# Mutating a nanobody against Hfq from Caballeronia hypogeia

An arginine in a loop near the target's C-terminus offers a binder both a charged side chain and a backbone to pair with. The target is host factor Hfq from Caballeronia hypogeia, a bacterial RNA chaperone, and the binder is a nanobody. All structures and binding effects here come from computation, not measurement.

Target sequence: MNQSYADIQSEFLRTLVEKQTPIWVFLVNGIKLTGVVASFDQYVLSIHSPSGTQIVYKNAVSTVIEQHIRPGRNTPR

Starting nanobody: QVQLVESGGGLVQAGGSLRLSCGASGTTETLFPMGWYRQASGKQRELVASIFSTGTTVYADSVKGRFTISRDNAKNTVYLQMNSLKPEDTAVYYCKALLYLGDEWYRYWGQGTQVTVSS

In silico complex, binder last:
């Protein structure tokens, strides 16, 4: 057993980076951020959005949720 | 109407190089991020490289050191320089872009360009 429990967060974040999918990040202070995870390490996430790049400290995060993405017009199947 | 058009694919010998281009039209908004995915026959589509409008890049481990992604924000165009090509790089390469508009994220795919690396 278990190092797999310690890896759940990393596995989820790694998947988000591979998918390049938008997320909501809910901070413990009530602020909500959106963007794409470019990278992460033990302490921080690098979140990129059109408004800029944010380093988000993991200890300030309450929840991370994958956001719905709409297919754009003229999207191939 | 946003459209992504890839170019630069083809047949090349192992060890060779190719440069892919993907131009976006139909929007004045900065697309974010833009990147390349590839799909080999019988496999799932996978990330190859992605670049953010800030210049930050993400690469798949299998291509680090061999591929370089770059971006011209003024043209909403991304380039993928592929060096030291291997037969396992053979795939259809798709350009992907995201647009954040009206509190919604939209995803666009190109139609794909074939890259074939012969031994």
């Amino acid at each position: 057993m278990n190092q797999s429990y310690a890896d759940i967060q990393s596995e989820f974040l790694r998947t988000l980076v591979e998918k390049q999918t938008p997320i909501w990040v809910f901070l413990v202070n009530g602020i909500k951020l959106t963007g794409v995870v470019a990278s992460f390490d033990q302490y921080v996430l690098s979140i990129h959005s059109p408004s800029g790049t944010q380093i988000v400290y993991k200890n300030a995060v309450s929840t991370v949720i994958e956001q719905h993405i709409r297919p754009g017009r003229n999207t191939p199947r | 109407q946003v459209q992504l058009v890839e170019s630069g694919g083809g047949l090349v010998q192992a060890g060779g190089s190719l440069r892919l281009s993907c131009g976006a039209s139909g929007t004045t908004e900065t697309l974010f991020p833009m990147g390349w995915y590839r799909q080999a026959s019988g496999k799932q589509r996978e990330l190859v490289a992605s670049i953010f409008s800030t210049g930050t890049t993400v690469y798949a481990d299998s291509v680090k050191g061999r591929f370089t992604i770059s971006r011209d924000n003024a043209k909403n165009t991304v380039y993928l320089q592929m060096n030291s090509l291997k037969p396992e790089d053979t795939a259809v390469y798709y350009c992907k872009a995201l647009l954040y508009l009206g509190d919604e994220w939209y995803r666009y795919w190109g139609q794909g360009t074939q890259v074939t690396v012969s031994s």

Numbering runs sequentially along each chain and follows no antibody scheme. That arginine is target R70, and the binder's CDR3 runs alongside it, with W105 reaching across to target P22, T34 and P50. The binder's F32 and F52 cover the patch around target H48, while its Y37, S50 and K96 hydrogen-bond to target K19 and Q20. Each step starts from the best design so far, and its mutations are kept only if predicted binding improves.

## Step 1: E104→D

With E104→D in CDR3, predicted binding comes out about equal to that of the starting design. Like the glutamate, the shorter aspartate lies against target R70 and forms a salt bridge with it. The long, flexible arginine can probably meet a carboxylate at either distance.

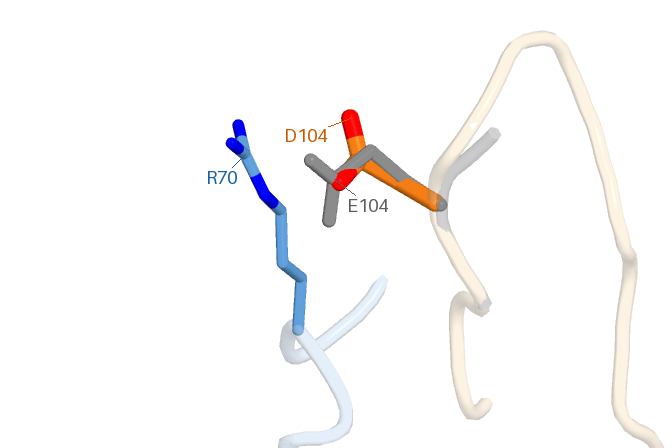
E104→D beside target R70, with the old side chain in gray, the new one in orange and the target in blue. These views use one predicted model apiece and draw its polar contacts as dashes; the text goes by what most predictions agree on, which may be fewer bonds.

## Step 2: T30→I

Predicted affinity for the T30→I variant stays about the same. Neither threonine nor isoleucine makes lasting contact with the target from this CDR1 position, so the added hydrophobic surface appears to have nothing to cover.

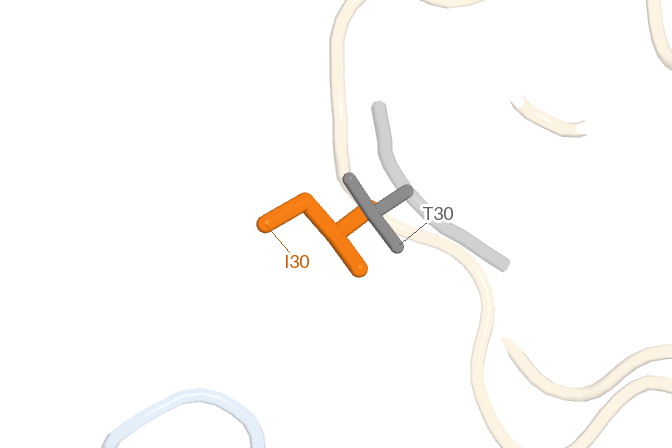
T30→I, with no target residue close enough to be drawn.

## Step 3: L98→K

Judged against the best design so far, the L98→K variant has a looser predicted hold on the target. The CDR3 leucine rests on target P22. Lysine keeps that contact, reaches target Q20 and I69, and hydrogen-bonds to the Q20 backbone. However, binder K96 loses its bond to the target K19 backbone, and binder S50 no longer lies against Q20. The new contacts may not repay the cost of putting a charge in partly nonpolar surroundings, close to another lysine.

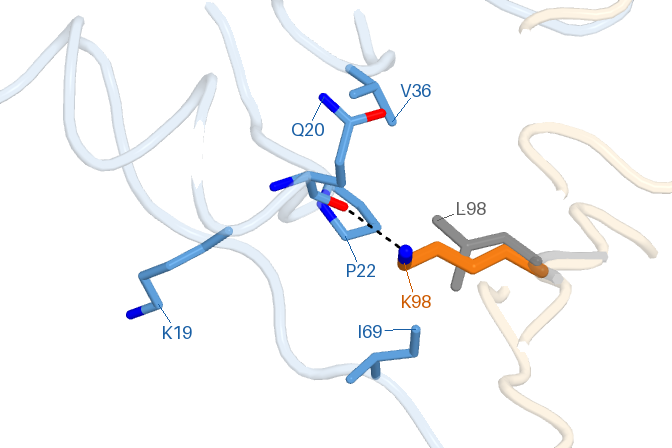
L98→K among target K19, Q20, P22, V36 and I69.

## Step 4: Y108→F

Following Y108→F, the target is expected to be bound about as well as before. Both aromatic rings sit against target G72, at the end of CDR3. A glycine leaves its backbone open to a flat ring, and the tyrosine hydroxyl seems to add little.

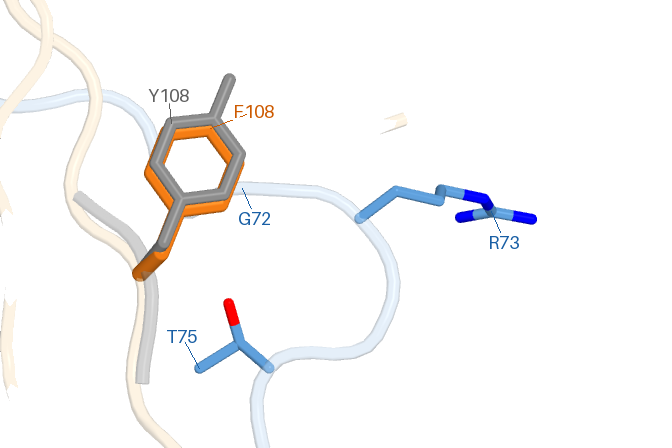
Y108→F near target G72, R73 and T75.

## Step 5: K96→M

The binder bearing K96→M is predicted to perform like the best design so far. Methionine cannot make the lysine's hydrogen bond to the target K19 backbone and leans on target Q20 instead. Binder R107 now bonds to the backbones of both K19 and Q20, which may make up for the loss.

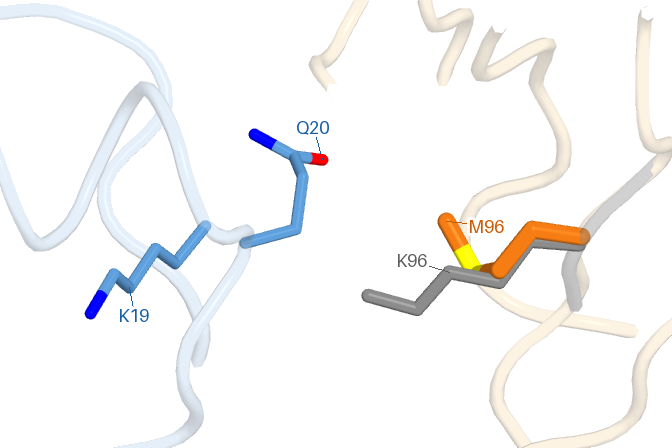
K96→M beside target K19 and Q20.

## Step 6: L98→V

In predicted binding, the L98→V variant is essentially unchanged. Valine gives up the contact with target P22 and meets target I69, as binder W105 and R107 now also do. This looks like an even trade of nonpolar contacts, and the starting design remains the best so far.

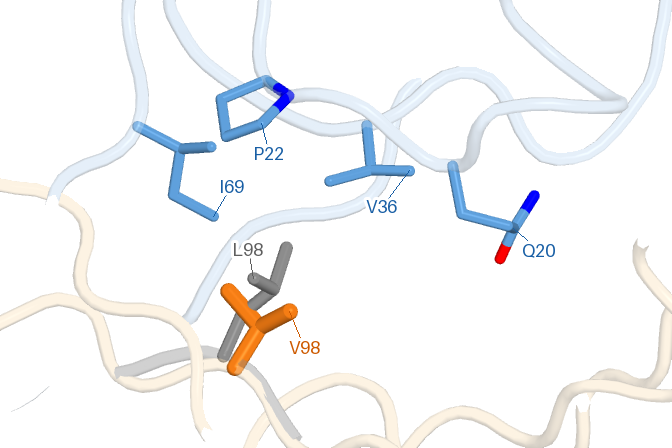
L98→V among target Q20, P22, V36 and I69.

## Step 7: L99→R

With L99→R, predicted binding comes out stronger than for the best design so far. Neither side chain at this CDR3 position touches the target consistently, and the only other change is that binder W105 leaves target G35. The contacts do not explain the gain, although a polar residue may suit this spot better than leucine. R99 is carried forward.

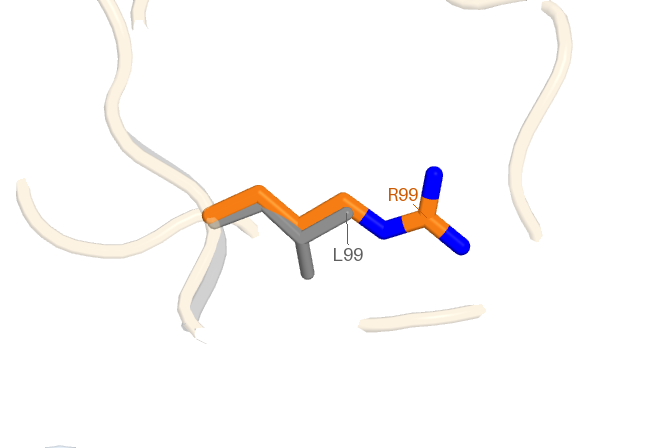
L99→R, with no target residue near enough to appear.

## Step 8: P33→L

Predicted affinity for the P33→L variant goes up. The CDR1 proline only grazes target Q20 and V36, whereas leucine settles against Q20. Nearby, binder F32 gains contact with V36, binder V58 reaches Q20, and binder K96 bonds to the Q20 backbone. A larger side chain and a less constrained backbone may help this whole region fit. L33 joins R99 in the best design so far.

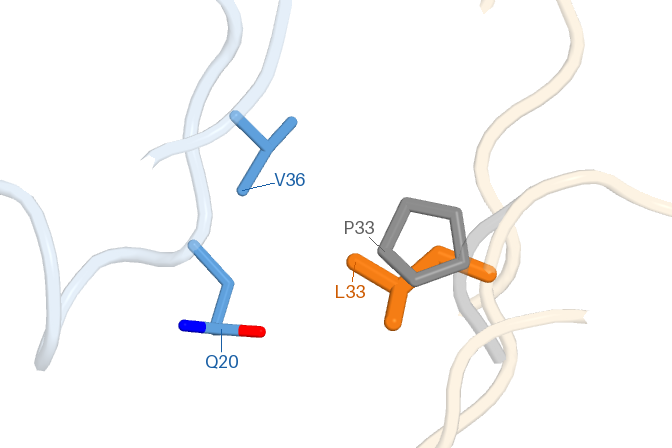
P33→L beside target Q20 and V36.

## Step 9: F52→R, V58→N and R107→T

Judged against the best design so far, the variant with F52→R, V58→N and R107→T has a far looser predicted hold. In CDR2, F52 covers target V36, A38 and H48. Arginine stays on H48 and hydrogen-bonds to it and to target Q20, but leaves the two nonpolar residues. Binder N58 also leaves A38, while bonding to the target V17 backbone. Binder T107 retains the backbone bonds to target R70 and G72 and touches I69.

Binder S50 and L33 both lose their grip on target Q20. Trading nonpolar cover for polar groups is a plausible cause of the drop, but no single mutation can be blamed.

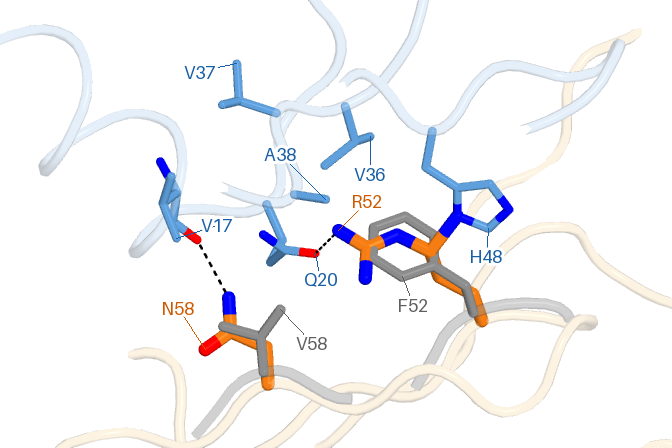
F52→R and V58→N near target V17, Q20, V36, V37, A38 and H48.

## Step 10: T54→S, D103→G and R107→Q

Following T54→S, D103→G and R107→Q, the target is expected to be bound about as well as by the best design so far. Binder position 54 only brushes target H48 and T53 with either residue, and position 103 has no regular partner. Q107 preserves the bonds to target R70 and G72, which run between backbones and need no particular side chain. Binder V58 slips off target Q20 at no evident net cost.

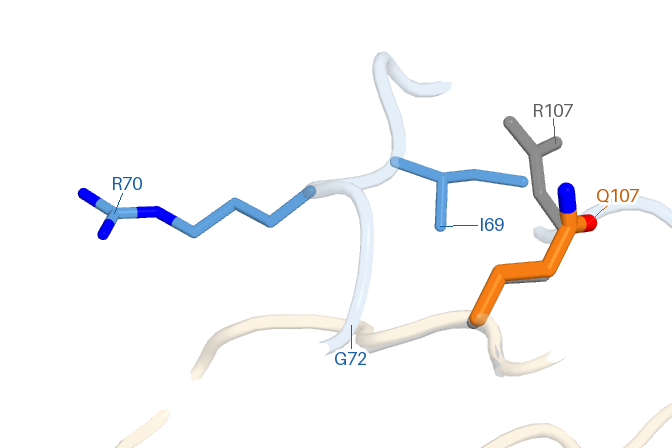
R107→Q alongside target I69, R70 and G72.

## Step 11: E104→D

The binder bearing E104→D, now alongside L33 and R99, is predicted to match the best design so far. Aspartate again keeps both the close contact and the salt bridge with target R70, so glutamate stays.

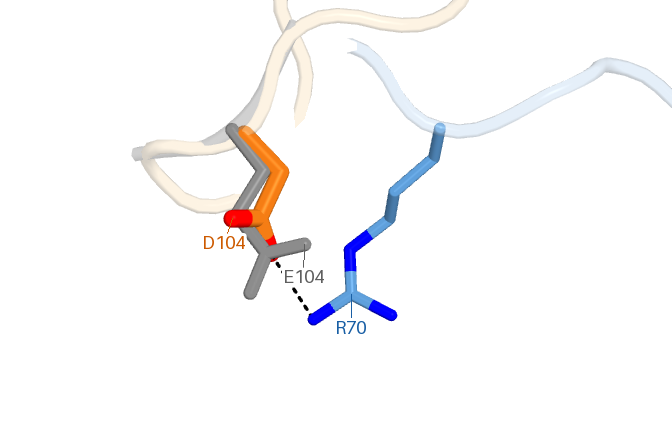
E104→D next to target R70.

## Step 12: R99→Q, Y100→W and Y108→W

In predicted binding, the variant with R99→Q, Y100→W and Y108→W is improved. Binder Q99, like the arginine, has no stable target contact. The tryptophans inherit the tyrosines' partners: target T34 and P50 for W100, and target G72 for W108. Binder W105 gains a hydrogen bond to target Q67, while binder L33 eases off Q20 and binder K96 loses its bond to the K19 backbone.

Broader rings may cover the same surfaces more fully, but the gain belongs to the mutations as a set. All three are carried forward.

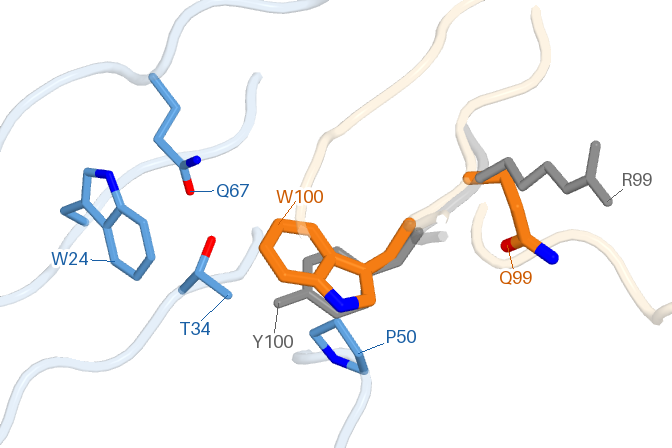
Y100→W and R99→Q, with target W24, T34, P50 and Q67.

## Step 13: S50→R, L98→A and Y106→P

With S50→R, L98→A and Y106→P, predicted binding comes out far weaker than for the best design so far. Beforehand, binder S50 hydrogen-bonds to target Q20, L98 rests on target P22, and Y106 lies against target R70. The variant yields no reliable bound structure, so its contacts are unknown. Arginine could crowd Q20, alanine could leave a gap, and proline could distort the CDR3 stretch that pairs with the target. These possibilities cannot be separated here.

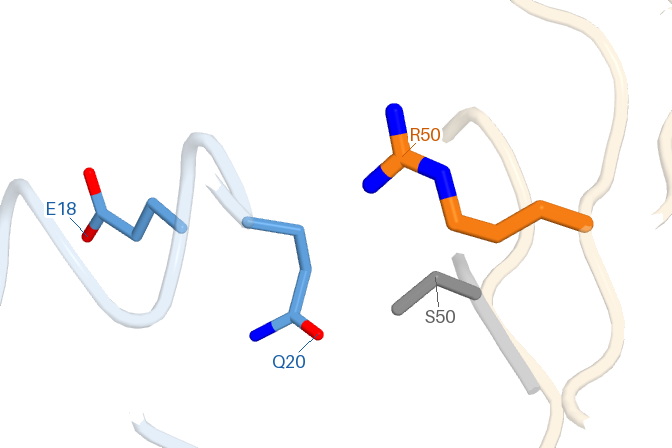
S50→R near target E18 and Q20.

## Step 14: L33→P

Predicted affinity for the L33→P variant falls sharply. In this design both residues only skim target Q20 and V36, so direct contact explains little. However, the neighboring contacts gained in step 8 disappear: binder F32 with V36, binder V58 with Q20, and the bond from binder K96 to the Q20 backbone. New contacts from F32 to target P50 and from binder W108 to target N74 apparently do not compensate. Leucine probably acts by positioning its neighbors, and it stays.

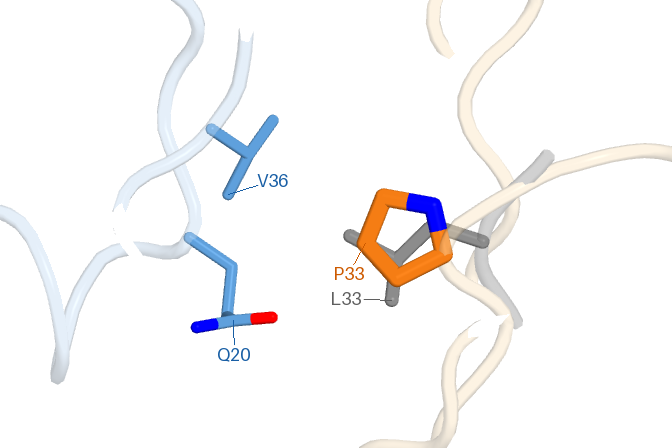
L33→P beside target Q20 and V36.

## Step 15: L98→I

Judged against the best design so far, the L98→I variant's predicted hold is neither firmer nor looser. Isoleucine rests on target P22 just as leucine does. Binder L33 gains contact with target V36 and binder W105 with T34, while binder R107 leaves I69. As with valine, a branched nonpolar side chain seems to be enough.

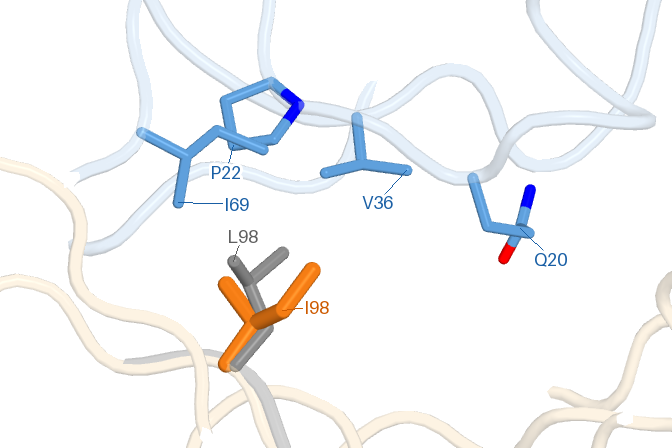
L98→I among target Q20, P22, V36 and I69.

## Step 16: R107→Q

Following R107→Q alone, the target is expected to be bound about as well as before. Glutamine keeps the contact with target I69 and the backbone bonds to R70 and G72, so the arginine's charge appears dispensable. Binder K96 loses its bond to the target Q20 backbone without a clear penalty.

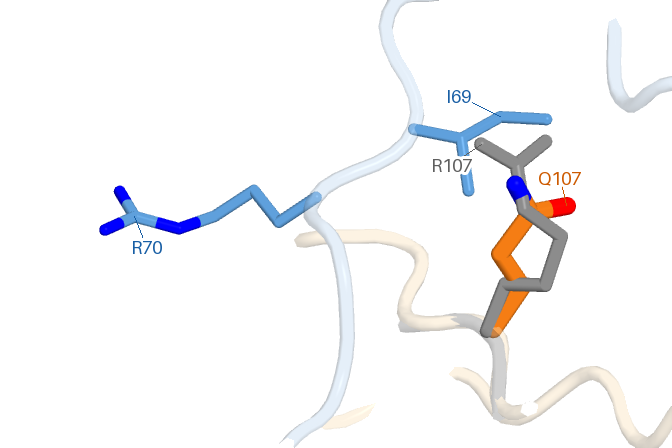
R107→Q beside target I69 and R70.

## Step 17: L98→K

The binder bearing L98→K is predicted to fall far short of the best design so far. This time lysine leaves target P22, touches I69 and bonds to the backbones of K19 and Q20. Binder K96 loses its bond to Q20, and binder W105 its bond to target Q67. Binder L33 gains contact with target Q20 and V36, and binder W100 with target W24, apparently to little avail. As in step 3, the lysine seems to compete with K96 while putting charge where a nonpolar group fits better.

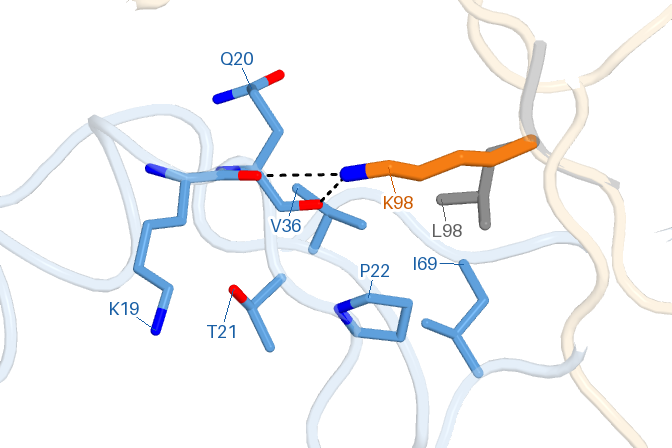
L98→K among target K19, Q20, T21, P22, V36 and I69.

## The final design

The best design overall comes from step 12 and differs from the start by P33→L, L99→Q, Y100→W and Y108→W. It is predicted to bind far better than the starting nanobody, and its interface is modelled with confidence.

Final nanobody: QVQLVESGGGLVQAGGSLRLSCGASGTTETLFLMGWYRQASGKQRELVASIFSTGTTVYADSVKGRFTISRDNAKNTVYLQMNSLKPEDTAVYYCKALQWLGDEWYRWWGQGTQVTVSS

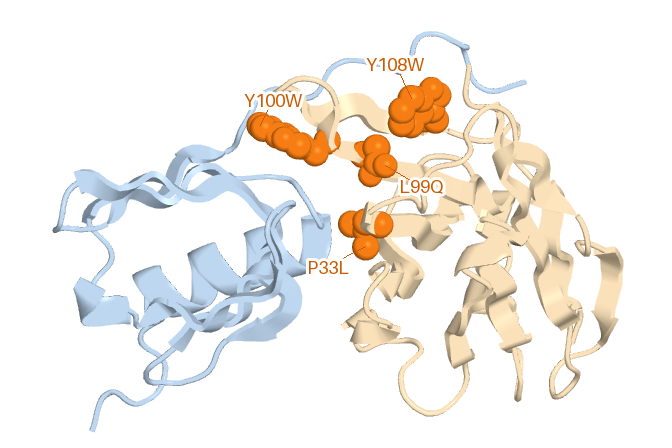
The whole final complex, with the target in pale blue, the binder in pale orange and the side chains that differ from the start as orange spheres.

## What this target wants from a binder

The predictions favor a CDR3 that pairs with the target backbone at R70 and G72 through binder positions 105 and 107. Binder W105, never mutated here, also spans target P22, T34, P50 and Q67. Either acid at binder 104 serves target R70, and arginine or glutamine works at 107. Aromatic rings suit binder 100, on target T34 and P50, and binder 108, on target G72. The best design has tryptophan at both, along with a polar residue at 99.

Around target Q20 and P22, the predictions favor leucine at binder 33 and leucine, isoleucine or valine at 98. Binder S50 supplies a small hydrogen-bonding partner for Q20, while F32, F52 and V58 give nonpolar cover to the patch formed by target V36, A38 and H48.

The clearest things to avoid are proline at binder 33 and lysine at 98. Polar replacements at 52 and 58, arginine at 50, alanine at 98 and proline at 106 are also suspect, though each was tried only in combination. Here, new hydrogen bonds bring no predicted gain when they come at the expense of nonpolar packing.